User: The target is a major facilitator superfamily permease from Liquorilactobacillus mali, possibly just one domain: MEKSTENNSEFRNILNKLDNIIVLSTISQNETISSSIITFKQSKTEDNTLYIMTDSKTNRVRNIRQNGIASLTTWFDEKTGMRISSNNIDSEIIEGNEMLTEIVAHPEIKDLSEDFNNNVVIKLTVHSALIESFQSSPTVTTFS

The starting design is a 68-residue minibinder: MTREEIIAFLESDDPDDDESDRQLKRMLKQSIEEAEASGDSGTADRLYRVAETFAEQKEGERAARRRQ

Predicted complex (target, then binder):
Amino acid sequence: MEKSTENNSEFRNILNKLDNIIVLSTISQNETISSSIITFKQSKTEDNTLYIMTDSKTNRVRNIRQNGIASLTTWFDEKTGMRISSNNIDSEIIEGNEMLTEIVAHPEIKDLSEDFNNNVVIKLTVHSALIESFQSSPTVTTFS
Amino acid sequence: MTREEIIAFLESDDPDDDESDRQLKRMLKQSIEEAEASGDSGTADRLYRVAETFAEQKEGERAARRRQ
């Protein structure tokens, strides 16, 4: 058995070489953009899923609850300029009992915080991403 | 695992637990108790399965360490 994972493997390989930090941008109901620097963990089982654990009372959480709109960009590798960005993302808030279920199913989430109180999980599912570097033409990775 | 065994696991003080493990045990136990108190057997059932999966993960980690 083997599913085609070539794009998935490249995406994971690139993310493994980058700091686990993104700028996450969200939009309010008044169309004000909120951008924040935040840490993430890539899912161990789904290459295009990124997890964030964050305070439930932040603008980024409020915005995602209201509309689900988000975009991200990683930091870049200083030598190669390698970086990933996406504006084709499903974002959702996971909290309460569903958060416990998600953490057990994806133990890497535990590494984001040792204090789950007042926190929620943001699950970002990337459907396509732009990969850029200093030396090569941009490419797009797509996930089904 | 029986439900009694799952609760015993959630109540256990395992020296291999880190802070996240201890908090997950507390939150799972609390959520099970709340679901049972409210008569929400579907939610309780799902939470027991989640806790059992967590227990299996911890046992698997322990078994892997014994092989080393």
């Amino acid at each position: 058995m083997e599913k085609s994972t070539e794009n998935n493997s490249e995406f994971r390989n690139i993310l493994n070489k980058l700091d686990n930090i993104i700028v996450l941008s969200t939009i309010s109901q008044n169309e004000t953009i909120s951008s924040s620097i935040i840490t993430f963990k890539q899912s161990k089982t789904e290459d295009n899923t990124l997890y964030i654990m964050t305070d439930s009372k932040t603008n980024r959480v409020r915005n995602i609850r209201q509309n689900g709109i988000a975009s991200l960009t990683t930091w870049f590798d200083e030598k190669t300029g390698m970086r990933i960005s996406s504006n084709n993302i499903d974002s959702e808030i996971i909290e309460g009992n569903e958060m416990l279920t998600e953490i057990v199913a994806h133990p890497e989430i535990k590494d984001l915080s040792e204090d789950f109180n007042n926190n929620v999980v943001i699950k970002l599912t990337v459907h396509s991403a732009l990969i850029e570097s200093f030396q090569s033409s941009p490419t797009v990775t797509t996930f089904s | 695992m029986t439900r009694e065994e799952i609760i015993a696991f959630l109540e256990s003080d395992d020296p291999d637990d880190d802070e996240s493990d201890r908090q997950l045990k507390r939150m799972l136990k609390q959520s099970i108790e709340e679901a049972e108190a409210s008569g929400d057997s579907g939610t309780a059932d799902r939470l027991y399965r989640v806790a059992e999966t967590f227990a299996e993960q911890k046992e698997g980690e322990r078994a892997a360490r014994r092989r080393q």

How does it sit?

Reply: Its second and third helices lie against the target's helical stretch from N97 to K110 and the following loop. Binder residues L24, M27, L28, V50 and F54 cover a greasy patch formed by target residues L100, V104 and F116, with polar contacts around it. All structures and binding changes here are computed, not measured.

User: Binder Q57, in helix 3, hydrogen-bonds to the backbone of target V104. What does Q57→S do?

Reply: It is expected to hurt. Serine makes no steady contact, probably being too short to reach, and binder S20 and L24 also lose contacts. The starting design remains the working design.

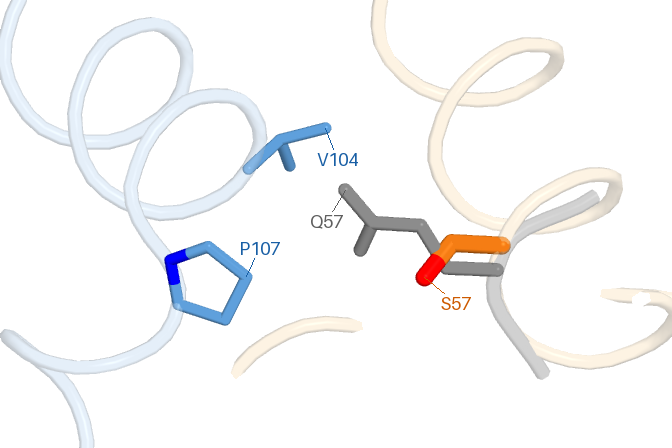
Q57→S near target V104 and P107, with the old side chain gray, the new one orange and target residues blue. In every panel, a dashed line is a polar contact in that particular model; some don't hold up in repeat predictions, and the text doesn't count them.

User: In helix 2, S31 hydrogen-bonds to target N97. What about S31→A?

Reply: Predicted binding is stronger, so A31 joins the working design. Alanine only grazes N97 and L100, and binder L24 slips off L100. Those contacts don't explain the gain, though alanine's preference for helices may contribute.

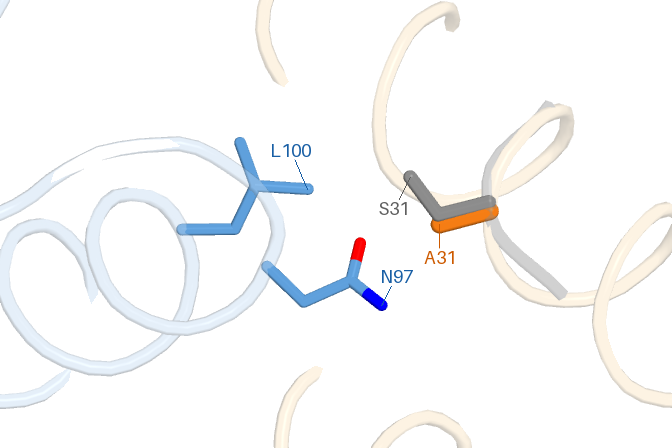
S31→A beside target N97 and L100.

User: L47, in helix 3, rests against target N97. And L47→Q?

Reply: Predicted binding is about the same, and L47 stays. Glutamine also rests on N97, suggesting that this polar neighbor doesn't require a hydrophobic partner.

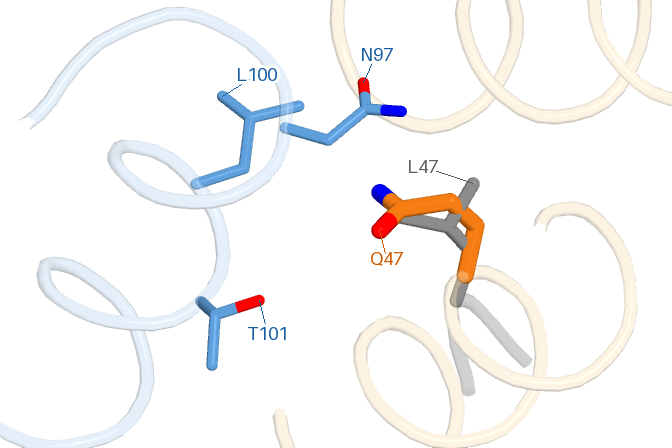
L47→Q with target N97, L100 and T101.

User: M27 lies on target L100 and F116, and V50 on T101 and V104. How does M27→Q + V50→L fare?

Reply: The pair is expected to hurt greatly and is dropped. No reliable binding pose emerges. Glutamine may be too polar for the patch, or leucine too bulky, but their effects can't be separated.

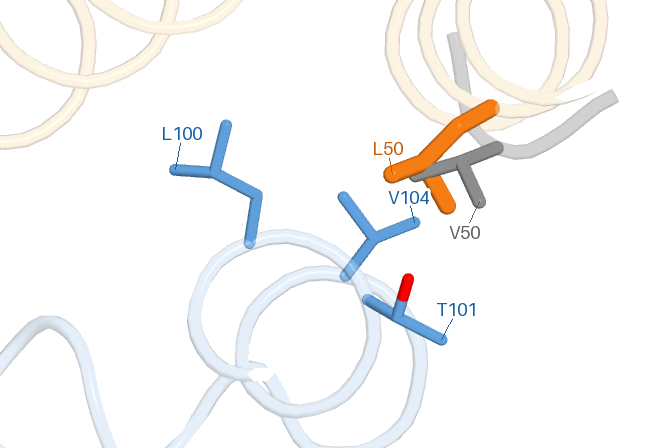
V50→L with target L100, T101 and V104.

User: D21 forms a salt bridge with target K110, and F54 leans on V104. What happens with D21→R + F54→H?

Reply: Predicted binding is far weaker, with no trustworthy placement, so neither is kept. Arginine would face a like charge, and histidine would make a greasy contact more polar. Either could be responsible.

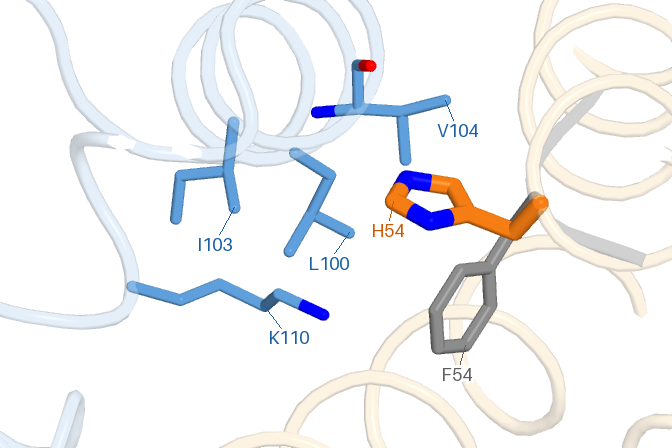
F54→H, overlaid on the earlier pose, with target L100, I103, V104 and K110.

User: What about V50→W alone, where valine meets target T101 and V104?

Reply: It is expected to hurt badly, and valine stays. The binder has no convincing pose, probably because tryptophan's large rings cannot fit between the helices.

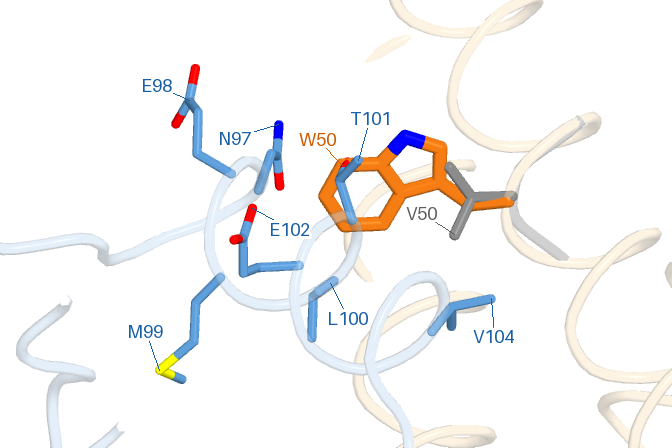
V50→W, overlaid on the earlier pose, with nearby target residues including L100, T101 and V104.

User: T43, in helix 3, only brushes target N97. What does T43→E do?

Reply: This substitution is expected to help and is carried forward. Glutamate hydrogen-bonds to N97, while binder R46 gains a hydrogen bond to T101 and L24 returns to L100. The longer side chain may let both helices settle better.

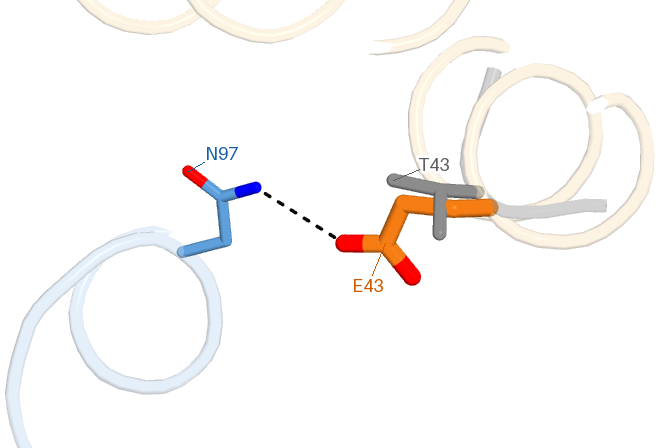
T43→E beside target N97.

User: And V50→T, at the contact with target T101 and V104?

Reply: Predicted binding hardly changes, so V50 remains. Threonine keeps both contacts and hydrogen-bonds to T101. Its valine-like shape probably preserves the fit, with the bond perhaps offsetting the cost of burying a hydroxyl.

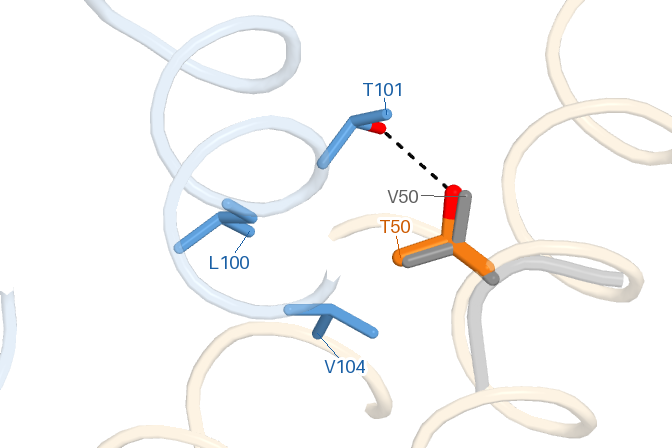
V50→T with target L100, T101 and V104.

User: E19, in helix 2, lightly touches target E114. What about E19→G?

Reply: It is expected to make little difference and isn't adopted. Glycine has no lasting contact, while binder L24 picks up F116. This edge position seems to contribute little.

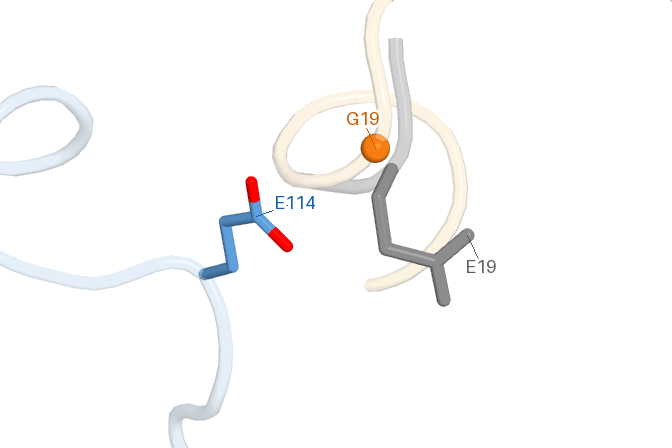
E19→G near target E114.

User: E43 now hydrogen-bonds to target N97. How does E43→D compare?

Reply: Predicted binding is much weaker, so glutamate stays. Aspartate still bonds to N97, so the contacts don't explain the drop. Its shorter reach or poorer helix-forming tendency might matter.

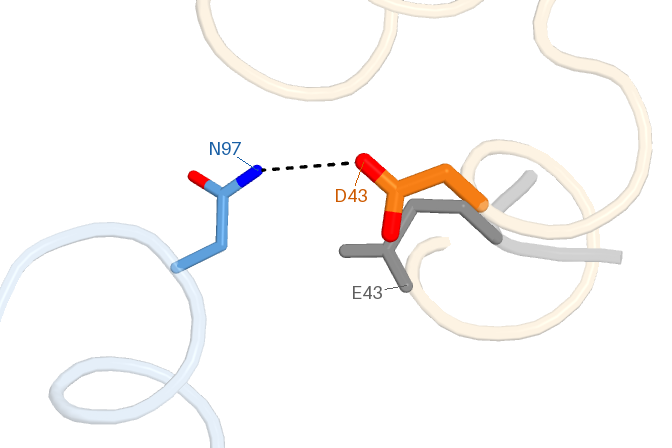
E43→D beside target N97.

User: S20, in helix 2, sits against target K110. And S20→T?

Reply: Predicted binding is essentially level, leaving S20 in place. Threonine touches E114 and F116 as well as K110, but the extra contact apparently adds little.

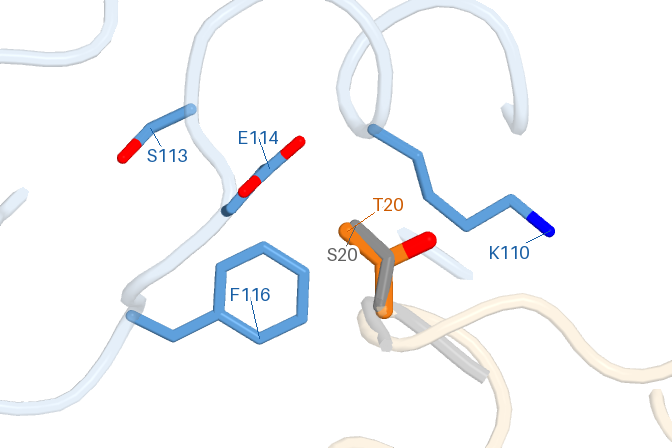
S20→T with target K110, S113, E114 and F116.

User: What about L47→F, where leucine meets target N97?

Reply: That is expected to hurt, and leucine is retained. Phenylalanine touches both N97 and L100, but binder E43 loses its bond to N97. The ring may crowd that polar pairing.

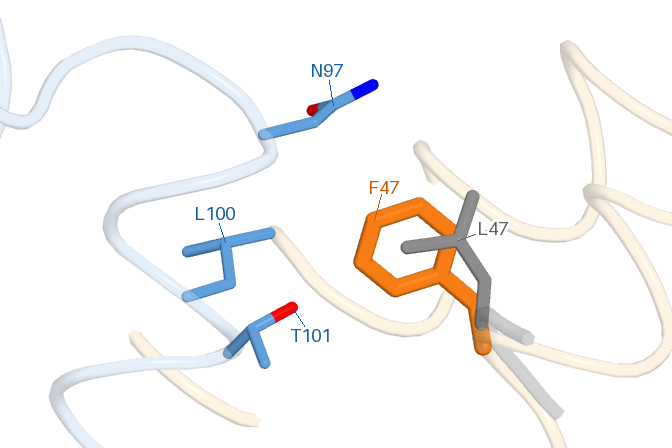
L47→F with target N97, L100 and T101.

User: R46 hydrogen-bonds to target T101, and F54 covers V104. What comes of R46→M + F54→D?

Reply: Predicted binding is far weaker, and both are discarded. M46 lies on K110 and D54 on L100, indicating a shifted pose, while binder Q23 and L24 lose contacts. Putting a charge on the greasy patch is a plausible cause, though this variant doesn't isolate it.

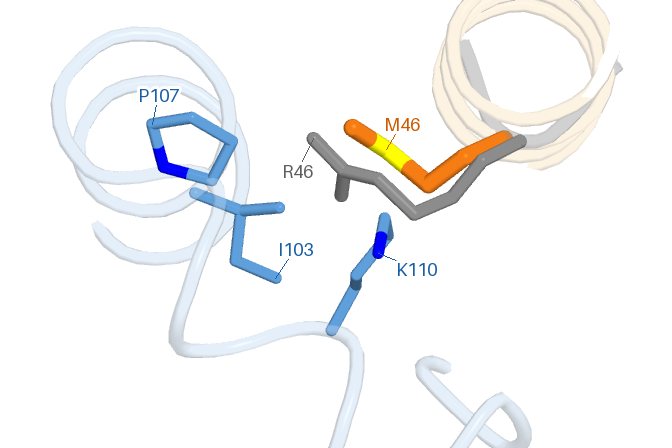
R46→M, with the old binder overlaid on the new pose, near target I103, P107 and K110.

User: Q23, in helix 2, bonds to the backbone of target E114 and F116 and rests against D115 and F116. What does Q23→E do?

Reply: Little change in binding is predicted, and it isn't kept. Glutamate still touches F116 but loses the backbone bonds and sits near negatively charged D115. Binder L24 gains contact with F116, which may compensate.

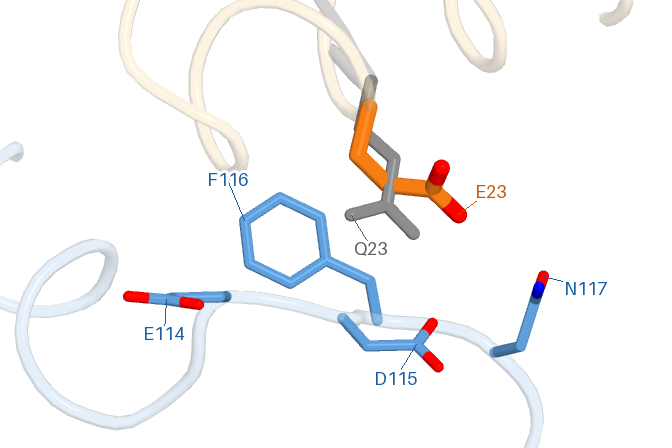
Q23→E with target E114, D115, F116 and N117.

User: With S20 against target K110 and R46 bonded to T101, how does S20→K + R46→A fare?

Reply: Predicted binding stays about even, so the working design is unchanged. Lysine touches K110 and F116 and forms a salt bridge with D111. Alanine makes no steady contact, and binder L24 leaves L100 and V104. Gains and losses may cancel.

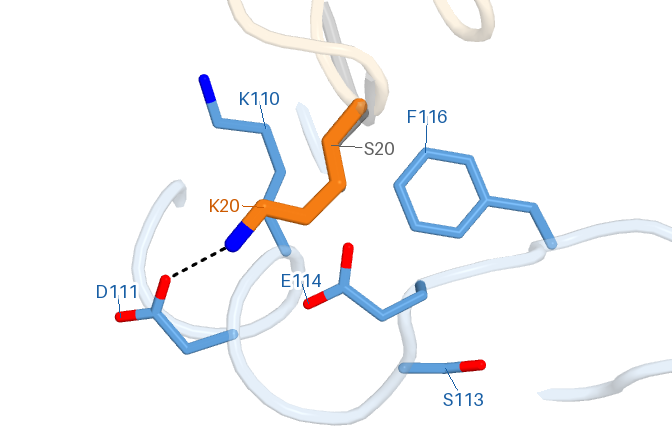
S20→K with target K110, D111, S113, E114 and F116.

User: Q23 holds the target's E114–F116 loop, while R49, in helix 3, has no steady contact. What about Q23→S + R49→E?

Reply: Together they are expected to help, and both enter the working design. Serine hydrogen-bonds to D115 and the F116 backbone and still lies against F116. E49 makes no lasting contact. Serine may suit the acidic loop, but the charge reversal could act indirectly, so neither gets sole credit.

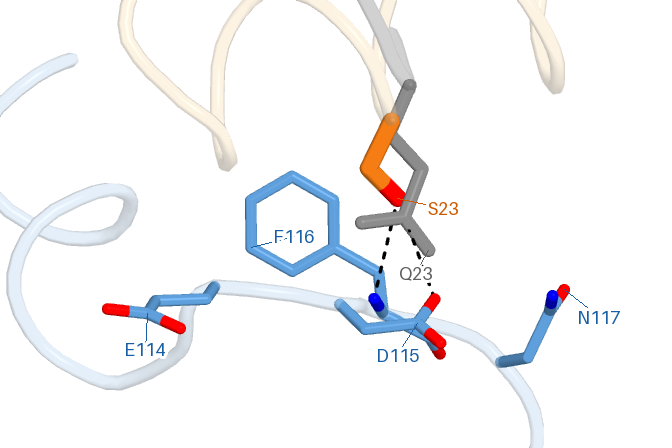
Q23→S with target E114, D115, F116 and N117.

User: V50 still meets target T101 and V104. What does V50→T do in this background?

Reply: Predicted binding is again about the same, and valine stays. Threonine keeps both contacts and bonds to T101, while binder R46 loses its bond there, possibly an even trade.

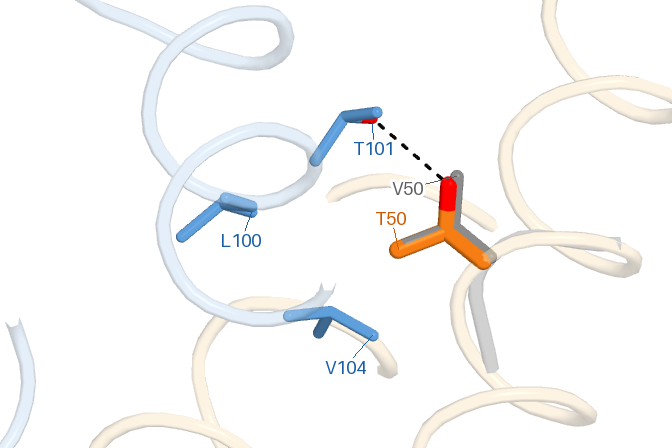
V50→T in the updated design, with target L100, T101 and V104.

User: Which design is best overall, and what does this target want?

Reply: The best carries Q23→S + S31→A + T43→E + R49→E, with a confidently modelled interface and far stronger predicted binding than the start.

Its sequence is: MTREEIIAFLESDDPDDDESDRSLKRMLKQAIEEAEASGDSGEADRLYEVAETFAEQKEGERAARRRQ

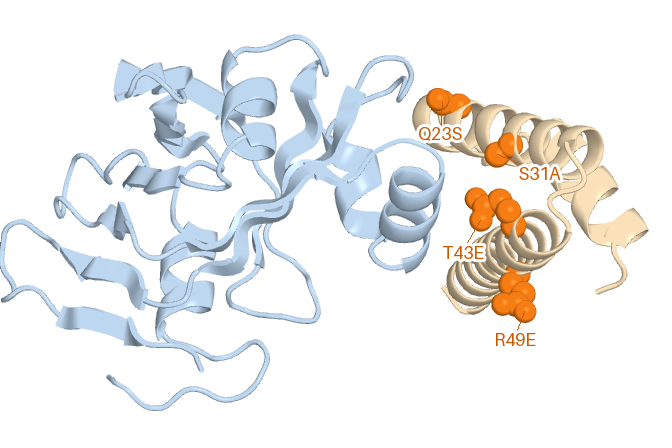
The final complex, with the target pale blue, the binder pale orange and the side chains changed from the start as orange spheres.

The predictions favor hydrophobic cover over target L100, I103, V104 and F116, supplied by binder L24, M27, L28, V50 and F54. Position 50 suits a compact, branched side chain, either valine or threonine. Position 47 accepts leucine or glutamine, and alanine is preferred to serine at 31.

Around that core, they favor long polar side chains: E43 reaching target N97, and Q57 reaching the V104 backbone. The best design also pairs binder D21 with K110, R46 with T101, and S23 with D115 and F116, though their separate contributions are unresolved. Positions 19 and 20 appear tolerant.

The predictions argue against tryptophan at 50, phenylalanine at 47, aspartate at 43 and serine at 57. Polar replacements at 27 or 54 and a positive charge at 21 also look risky, although those appear only in paired substitutions.